# Designing a minibinder for a helix-hairpin-helix protein

The target is a helix-hairpin-helix domain-containing protein from a Candidatus Bathyarchaeota archaeon.

Target sequence: MKKELLLLVKLEGIGRVRARILHNAGLKTVSDLKKASMEKLTGLPFIGLRLAKKIKDQVGGFIKAEEWERLRKGEESEQKAITEY

Starting binder sequence: SYSEEEARIKKFLAEEASNLADEILDEDEDIDEDLLFELADLIINRGNISAREFAEEALRILEKMEEVHPELADNPDFQKVMEAVEEVAEALES

Predicted structure:
């Protein structure tokens, strides 16, 4: 296992599969995760809004209130659109 | 347009499959990690293929997961996602 993956799996909620997903998206270090936007994190498979927030809390990253509200409201709108289709 | 509809279909299936995998990974189920990564890779690269191709490949992966992990036949969340993928694959085949 790559050294970078070993560091990522120490995060709560991040096992080997999610660590590989993050690493392949270019998020290889705690610093990368700290800088990453919530939109980038939640845009990856298997990483939902709650897990993305848990990651940011663990690495000391900031989540702007406007970004959080936008992501929350966007999730609600997509659920309504899916039921119509 | 046609491409907007295909993107919407793929996004719907990708979100359903991703939520399922999220639950599997959180519930400490012993699901084959390579199969889960194949599914993630399909979702990441969905823009490169048609909605029909996406649904067919997703179905193949889910069927393989059920074959390797027979307990998934009794998992209602898994079966719901497989049915959704199956329905889309059938609808787009013709």
């Amino acid at each position: 296992m790559k050294k970078e993956l070993l560091l990522l799996v120490k995060l709560e909620g991040i096992g080997r599969v999610r660590a590989r997903i993050l690493h392949n998206a270019g998020l290889k270090t705690v610093s990368d995760l700290k800088k990453a936007s919530m939109e980038k994190l939640t845009g990856l498979p298997f990483i939902g809004l709650r897990l993305a927030k848990k990651i940011k809390d663990q690495v000391g990253g900031f989540i702007k209130a406007e970004e959080w509200e936008r992501l929350r409201k966007g999730e609600e709108s997509e659920q309504k659109a899916i039921t119509e289709y | 347009s046609y491409s907007e509809e295909e993107a919407r279909i793929k996004k719907f299936l990708a979100e359903e499959a991703s939520n399922l995998a999220d639950e599997i990974l959180d519930e400490d189920e012993d699901i084959d990690e390579d199969l889960l990564f194949e599914l993630a890779d399909l979702i990441i690269n969905r823009g490169n293929i048609s909605a029909r191709e996406f649904a067919e490949e997703a179905l193949r992966i889910l069927e393989k997961m059920e074959e390797v992990h027979p307990e998934l036949a009794d998992n209602p969340d898994f079966q719901k996602v497989m049915e959704a993928v199956e329905e889309v694959a059938e609808a787009l085949e013709s």

All structures and binding effects here are computed estimates that only experiments could confirm.

## Trial 1: F12E

The mutation F12E, in the binder's first helix, leaves predicted affinity essentially unchanged. Neither phenylalanine nor glutamate makes a lasting contact with the target, which probably explains why so sharp a change in chemistry goes unnoticed. The starting design remains the running best.

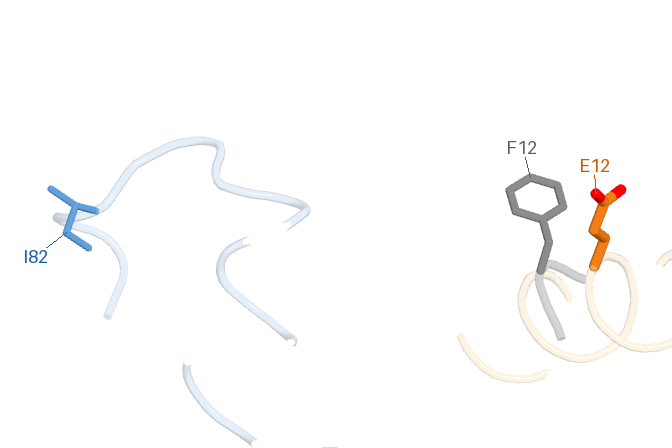
F12E is shown near target I82, with the old side chain in gray, the new one in orange and the target in blue. The close-ups each come from a single predicted structure, whose polar contacts are dashed; only those that persist from model to model count as bonds in the text.

## Trial 2: L39H

With L39H, in the second helix, the binder underperforms in silico. The leucine rests against target F46, whereas the histidine variant cannot be placed on the target reliably. A flexible aliphatic side chain plausibly fits beside this phenylalanine better than a rigid, polar ring does. L39 stays.

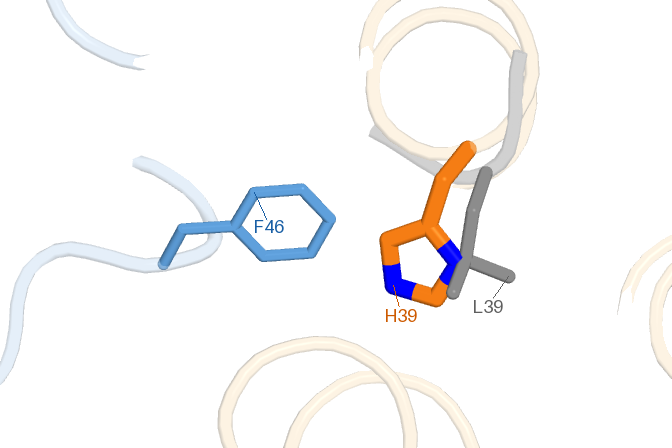
L39H is shown beside target F46, with the variant overlaid on the earlier design's pose.

## Trial 3: E15K

The predicted effect of E15K, in the first helix, is neutral. Binder E15 lies near the like charge of target E78, and the lysine that replaces it only grazes target E75. Elsewhere, binder D34 loses its salt bridge to target R20. Either the relief of repulsion offsets that loss or neither matters much. The mutation is not kept.

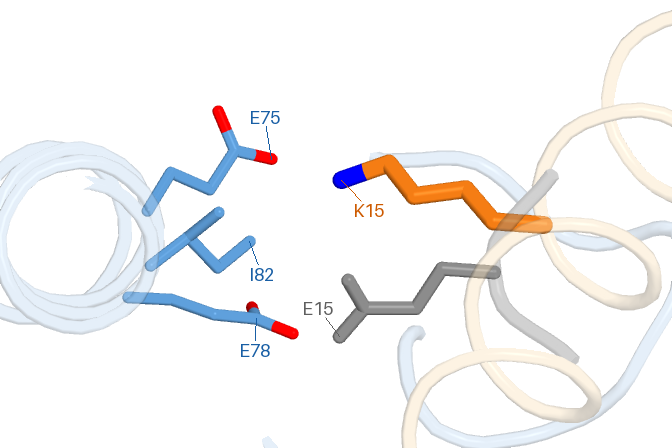
E15K is shown with target E75, E78 and I82.

## Trial 4: F37M

Predicted affinity rises sharply with F37M, in the second helix. The phenylalanine lies against target R20 and I21; methionine keeps these contacts and also reaches target V17. Binder E33 gains a salt bridge to target R20 as well.

Methionine is hydrophobic, but unlike an aromatic ring it can bend to follow a surface. It probably fits more closely along the target helix that carries V17, R20 and I21. The F37M design becomes the running best.

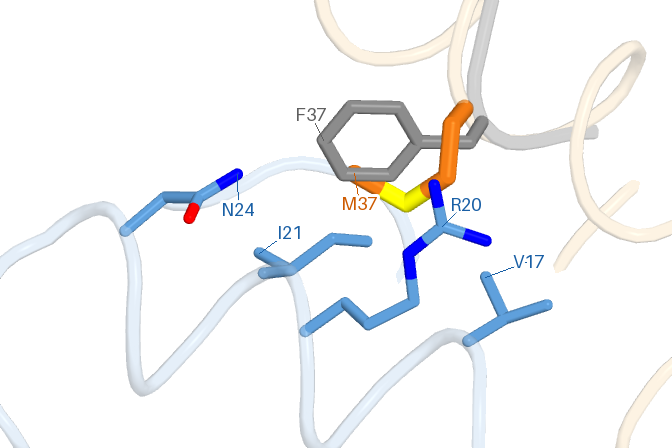
F37M is shown with target V17, R20, I21 and N24.

## Trial 5: D22E

Adding D22E, in the first helix, gives a design that is superior by the score. The aspartate forms a salt bridge and a backbone hydrogen bond with target R18, and it touches target F46. Glutamate gives up the links to R18, stays against F46 and hydrogen-bonds to the backbone of target G48. The salt bridge from binder E33 to target R20 disappears.

The extra methylene appears to bring the carboxylate within reach of the target loop, and this seems worth more than the lost charge pairs. The running best now carries F37M and D22E.

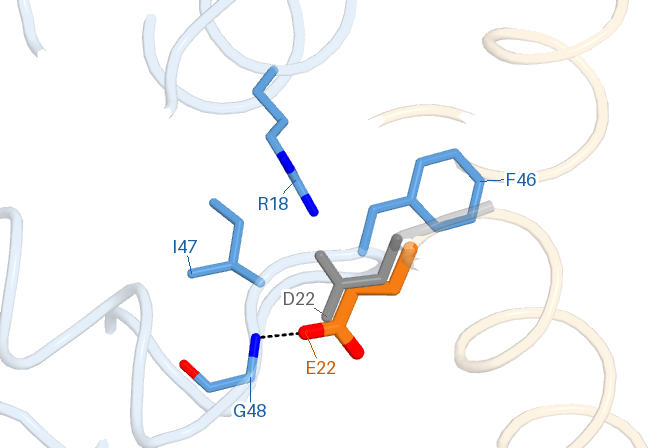
D22E is shown with target R18, F46, I47 and G48.

## Trial 6: L36K

The L36K variant is expected to be a much weaker binder. L36, in the second helix, sits against target V17, and with lysine there the complex has no dependable predicted arrangement. Burying a charge against valine would mean stripping away its water without supplying a partner, a likely reason for the drop. The leucine is retained.

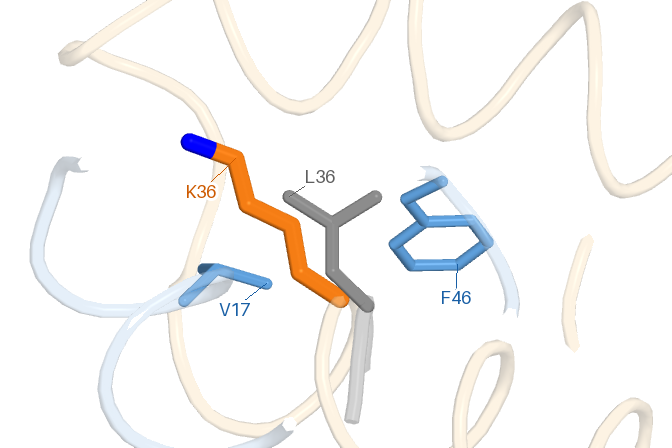
L36K is shown with target V17 and F46, with the variant overlaid on the earlier design's pose.

## Trial 7: I43A

For I43A, further along the second helix, the predicted effect is strongly negative. Isoleucine fits against target P45, which alanine hardly reaches. A proline ring offers a nonpolar surface, and the larger side chain seems necessary to cover it. I43 stays in the running best.

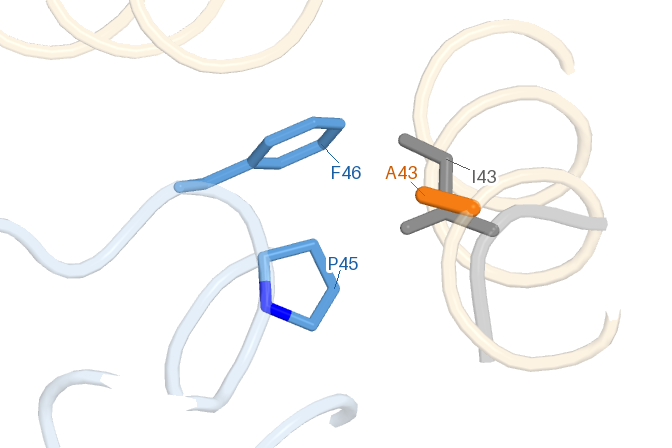
I43A is shown with target P45 and F46.

## Trial 8: A91R

A91R, in the binder's fifth helix, performs about as well as the running best in silico. Neither residue engages the target consistently, so the long, charged arginine appears to find nothing to pair with or obstruct. It is not carried forward.

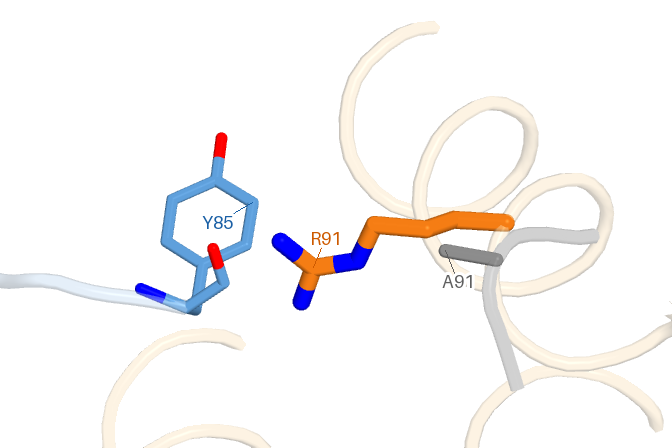
A91R is shown near target Y85.

## Trial 9: L39F

The L39F variant is inferior by the score. Although phenylalanine is larger than leucine, it only brushes target F46, where the leucine makes a firm contact. Histidine and phenylalanine have now both lowered predicted affinity here, so polarity alone cannot be the explanation. A flat, rigid ring may simply be the wrong shape for the space. L39 is kept.

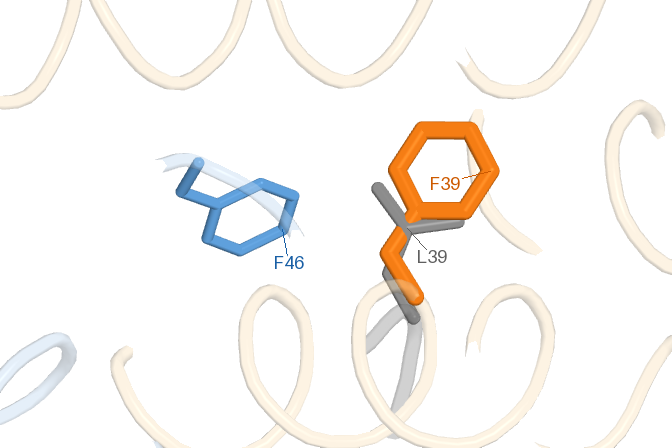
L39F is shown beside target F46.

## Trial 10: A40I

Predicted affinity falls steeply with A40I. This alanine in the second helix nestles among target I21, P45 and F46, and the isoleucine variant yields no trustworthy model of the complex. The methyl group probably fills the available room already, so extra bulk would hold the two proteins apart. The running best keeps A40.

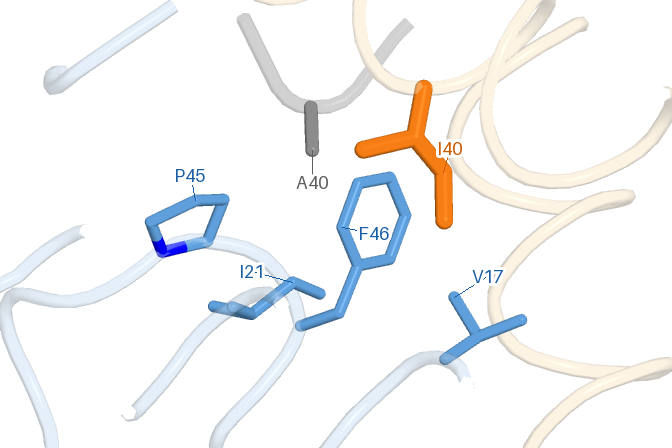
A40I is shown with target V17, I21, P45 and F46.

## Trial 11: A21E

With A21E, in the first helix, the binder underperforms badly in silico. The alanine touches the target's F46, while the glutamate variant has no well-defined binding position. Glutamate brings both bulk and charge to a close approach with an aromatic ring, and either could account for the result. The mutation is discarded.

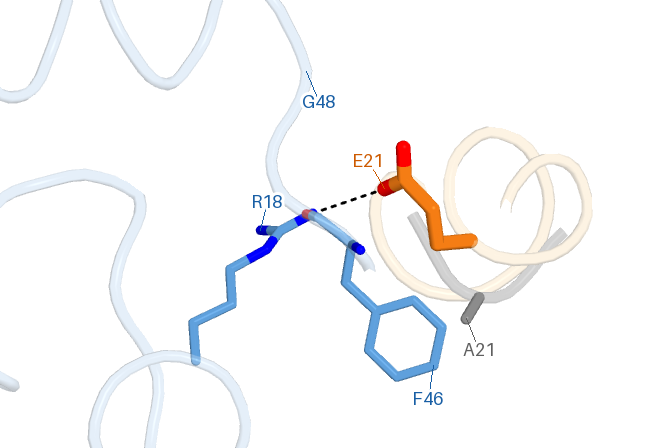
A21E is shown with target R18, F46 and G48.

## Trial 12: L36E

The predicted effect of L36E is strongly negative. Glutamate replaces the leucine lying against target V17 and, as with lysine, the binder's placement becomes uncertain. Because opposite charges give the same result, the likely problem is putting any charge into this nonpolar contact. L36 again stays.

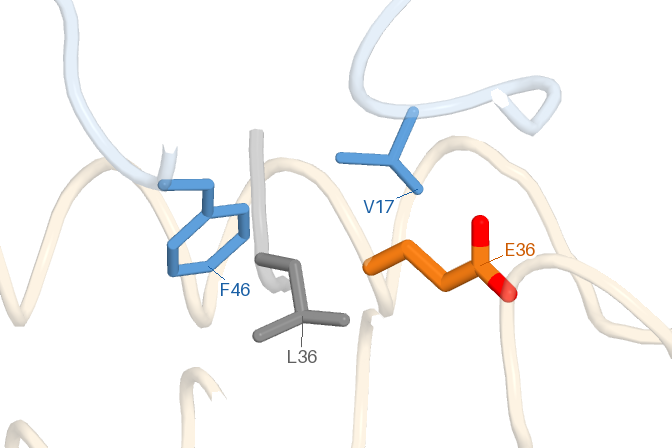
L36E is shown with target V17 and F46.

## Trial 13: D28Y

D28Y, in the loop between the first two helices, makes no appreciable difference to predicted affinity. Neither side chain holds a contact with the target. Elsewhere in the model, binder E33 regains its salt bridge to target R20 and binder L36 picks up target F46, but these additions bring no evident benefit. The running best is unchanged.

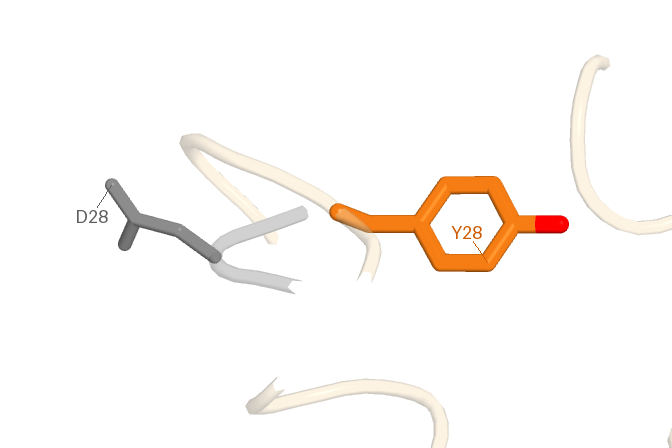
D28Y is shown with no target residue close enough to be drawn.

## Trial 14: E22R

E22R is expected to give a weaker binder. Arginine stretches along target F46, I47 and G48, but lacks the hydrogen bond that glutamate makes to the G48 backbone. It also brings a positive charge into the neighborhood of target R18.

Of the residues tried here, only glutamate makes the G48 bond, and it fares best. That suggests a well-placed hydrogen bond is worth more at this position than broader contact. E22 is retained.

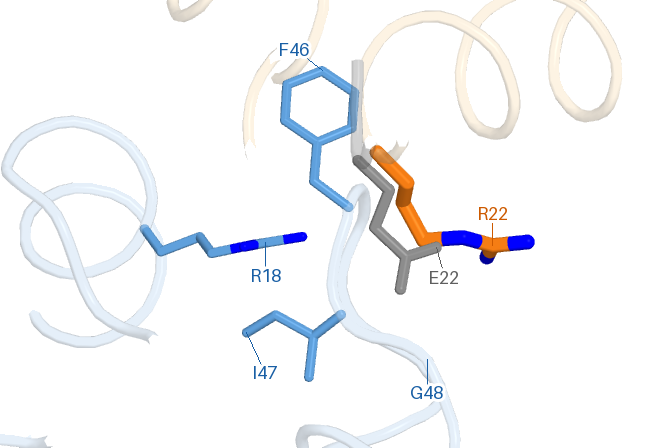
E22R is shown with target R18, F46, I47 and G48.

## Trial 15: A40V

The A40V variant is far inferior by the score. Valine is a smaller step up from alanine than isoleucine is, yet the snug fit against target I21, P45 and F46 again gives way to an unreliable model. Both replacements branch at the beta carbon, which adds bulk near the backbone and is less favorable in a helix. The site appears too tight for either, and A40 stays.

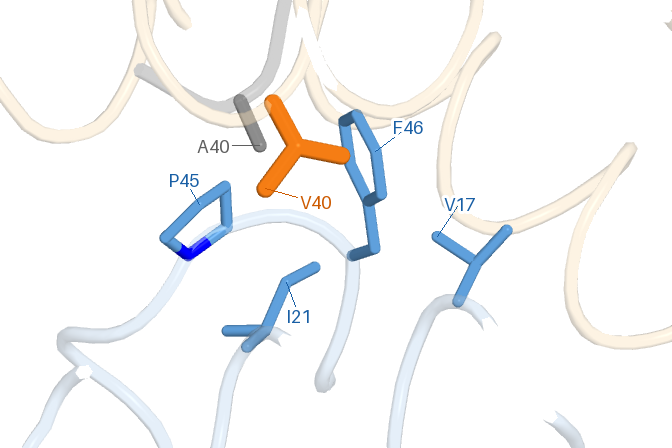
A40V is shown with target V17, I21, P45 and F46, with the variant overlaid on the earlier design's pose.

## Trial 16: L36M

Predicted affinity holds steady with L36M. Methionine preserves the leucine's contact with target V17 and extends to target F46, while binder E33 comes to lie against target R20 and forms a salt bridge with it. Set beside the lysine and glutamate results, this suggests that position 36 needs nonpolar character but allows some freedom in shape. With no advantage to the mutation, the running best keeps leucine.

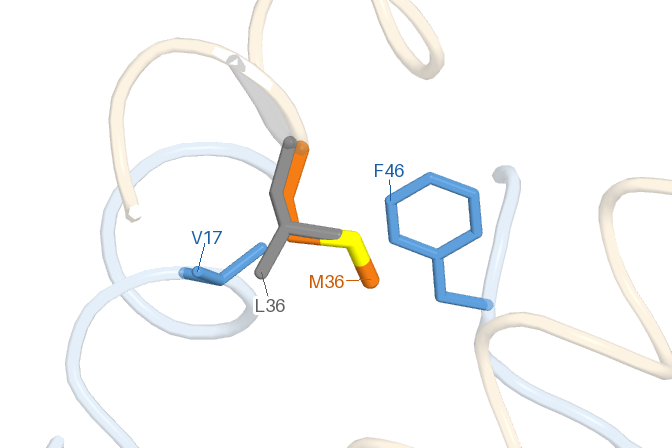
L36M is shown with target V17 and F46.

## Trial 17: A21G

The A21G variant outperforms the running best in silico. Alanine presses against target F46, whereas glycine only skims it, so the contacts alone do not explain the gain. Glycine also tends to destabilize helices. One possibility, consistent with the poor result for glutamate, is that this spot is crowded and removing the methyl group lets F46 settle more comfortably. A21G joins F37M and D22E in the running best.

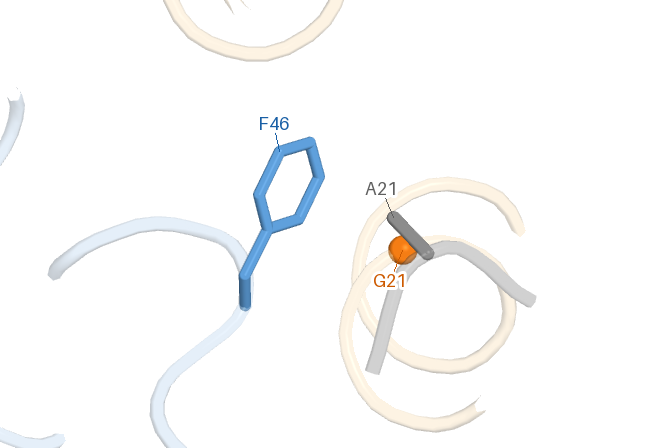
A21G is shown beside target F46.

## Trial 18: E71Q

E71Q, in the binder's fourth helix, is level with the running best by the score. It removes a negative charge while roughly preserving shape, and neither residue has a stable partner on the target. The position seems too remote for its charge to matter, and the mutation is not kept.

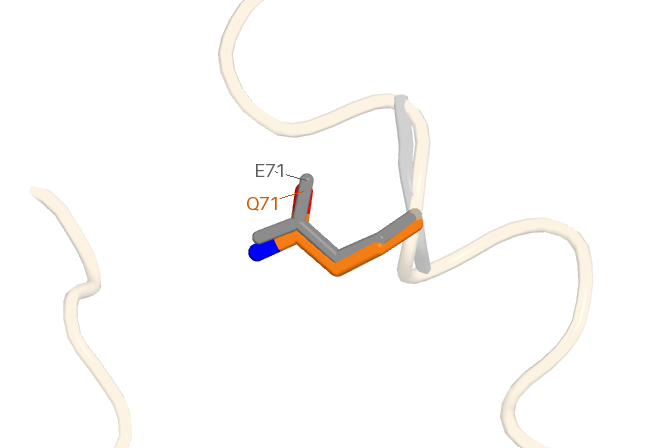
E71Q is shown with the old binder overlaid on the new pose and no target residue close enough to be drawn.

## Trial 19: A17V

With A17V, in the first helix, the binder is expected to be neither stronger nor weaker. Both side chains make only glancing contact with target F46, and binder L39 loses its contact with that residue at no apparent net cost. Position 17 seems to lie at the rim of the interface, with room for a slightly larger group. The alanine stays.

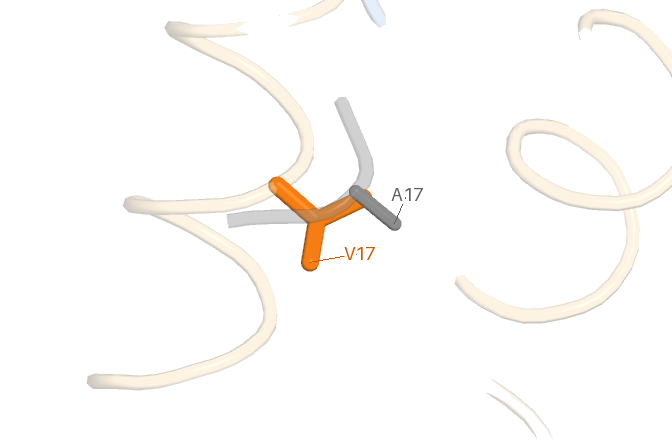
The binder's A17V mutation is shown with no target residue close enough to be drawn.

## The final design

The best design overall carries A21G, D22E and F37M. It is expected to be a much stronger binder than the starting design, and its interface is predicted with confidence.

Final binder sequence: SYSEEEARIKKFLAEEASNLGEEILDEDEDIDEDLLMELADLIINRGNISAREFAEEALRILEKMEEVHPELADNPDFQKVMEAVEEVAEALES

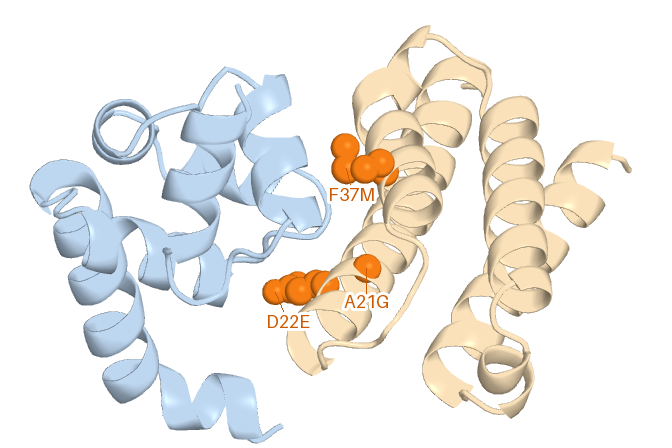
The final complex is shown with the target in pale blue, the binder in pale orange and the side chains that differ from the start as orange spheres.

## What this target wants from a binder

The predictions favor a pair of helices that covers a nonpolar patch, formed by V17 and I21 on a target helix and by P45 and F46 in a target loop. On the binder's second helix, they favor leucine or methionine at 36, flexible methionine at 37, leucine at 39, small alanine at 40 and a substantial hydrophobic residue such as isoleucine at 43. Binder L25 and I44 complete this surface in the model, although neither was varied.

On the first helix, the predictions favor glycine at 21, next to target F46, and glutamate at 22 to reach the backbone of target G48. Binder S18 adds a hydrogen bond to the F46 backbone. Around the patch, binder D26, E33 and D34 pair with target R18, R16 and R20, respectively. These polar residues were not mutated, so their individual value is untested, and salt bridges to R20 come and go without consistently changing predicted affinity.

The changes to avoid, according to the predictions, are a charge at 36, glutamate at 21, arginine at 22, an aromatic ring at 39, branched bulk at 40 and shortening to alanine at 43. The mutations tried at binder positions 12, 15, 17, 28, 71 and 91 make little difference. Predicted gains come from adjusting the shape and reach of side chains that already meet the target.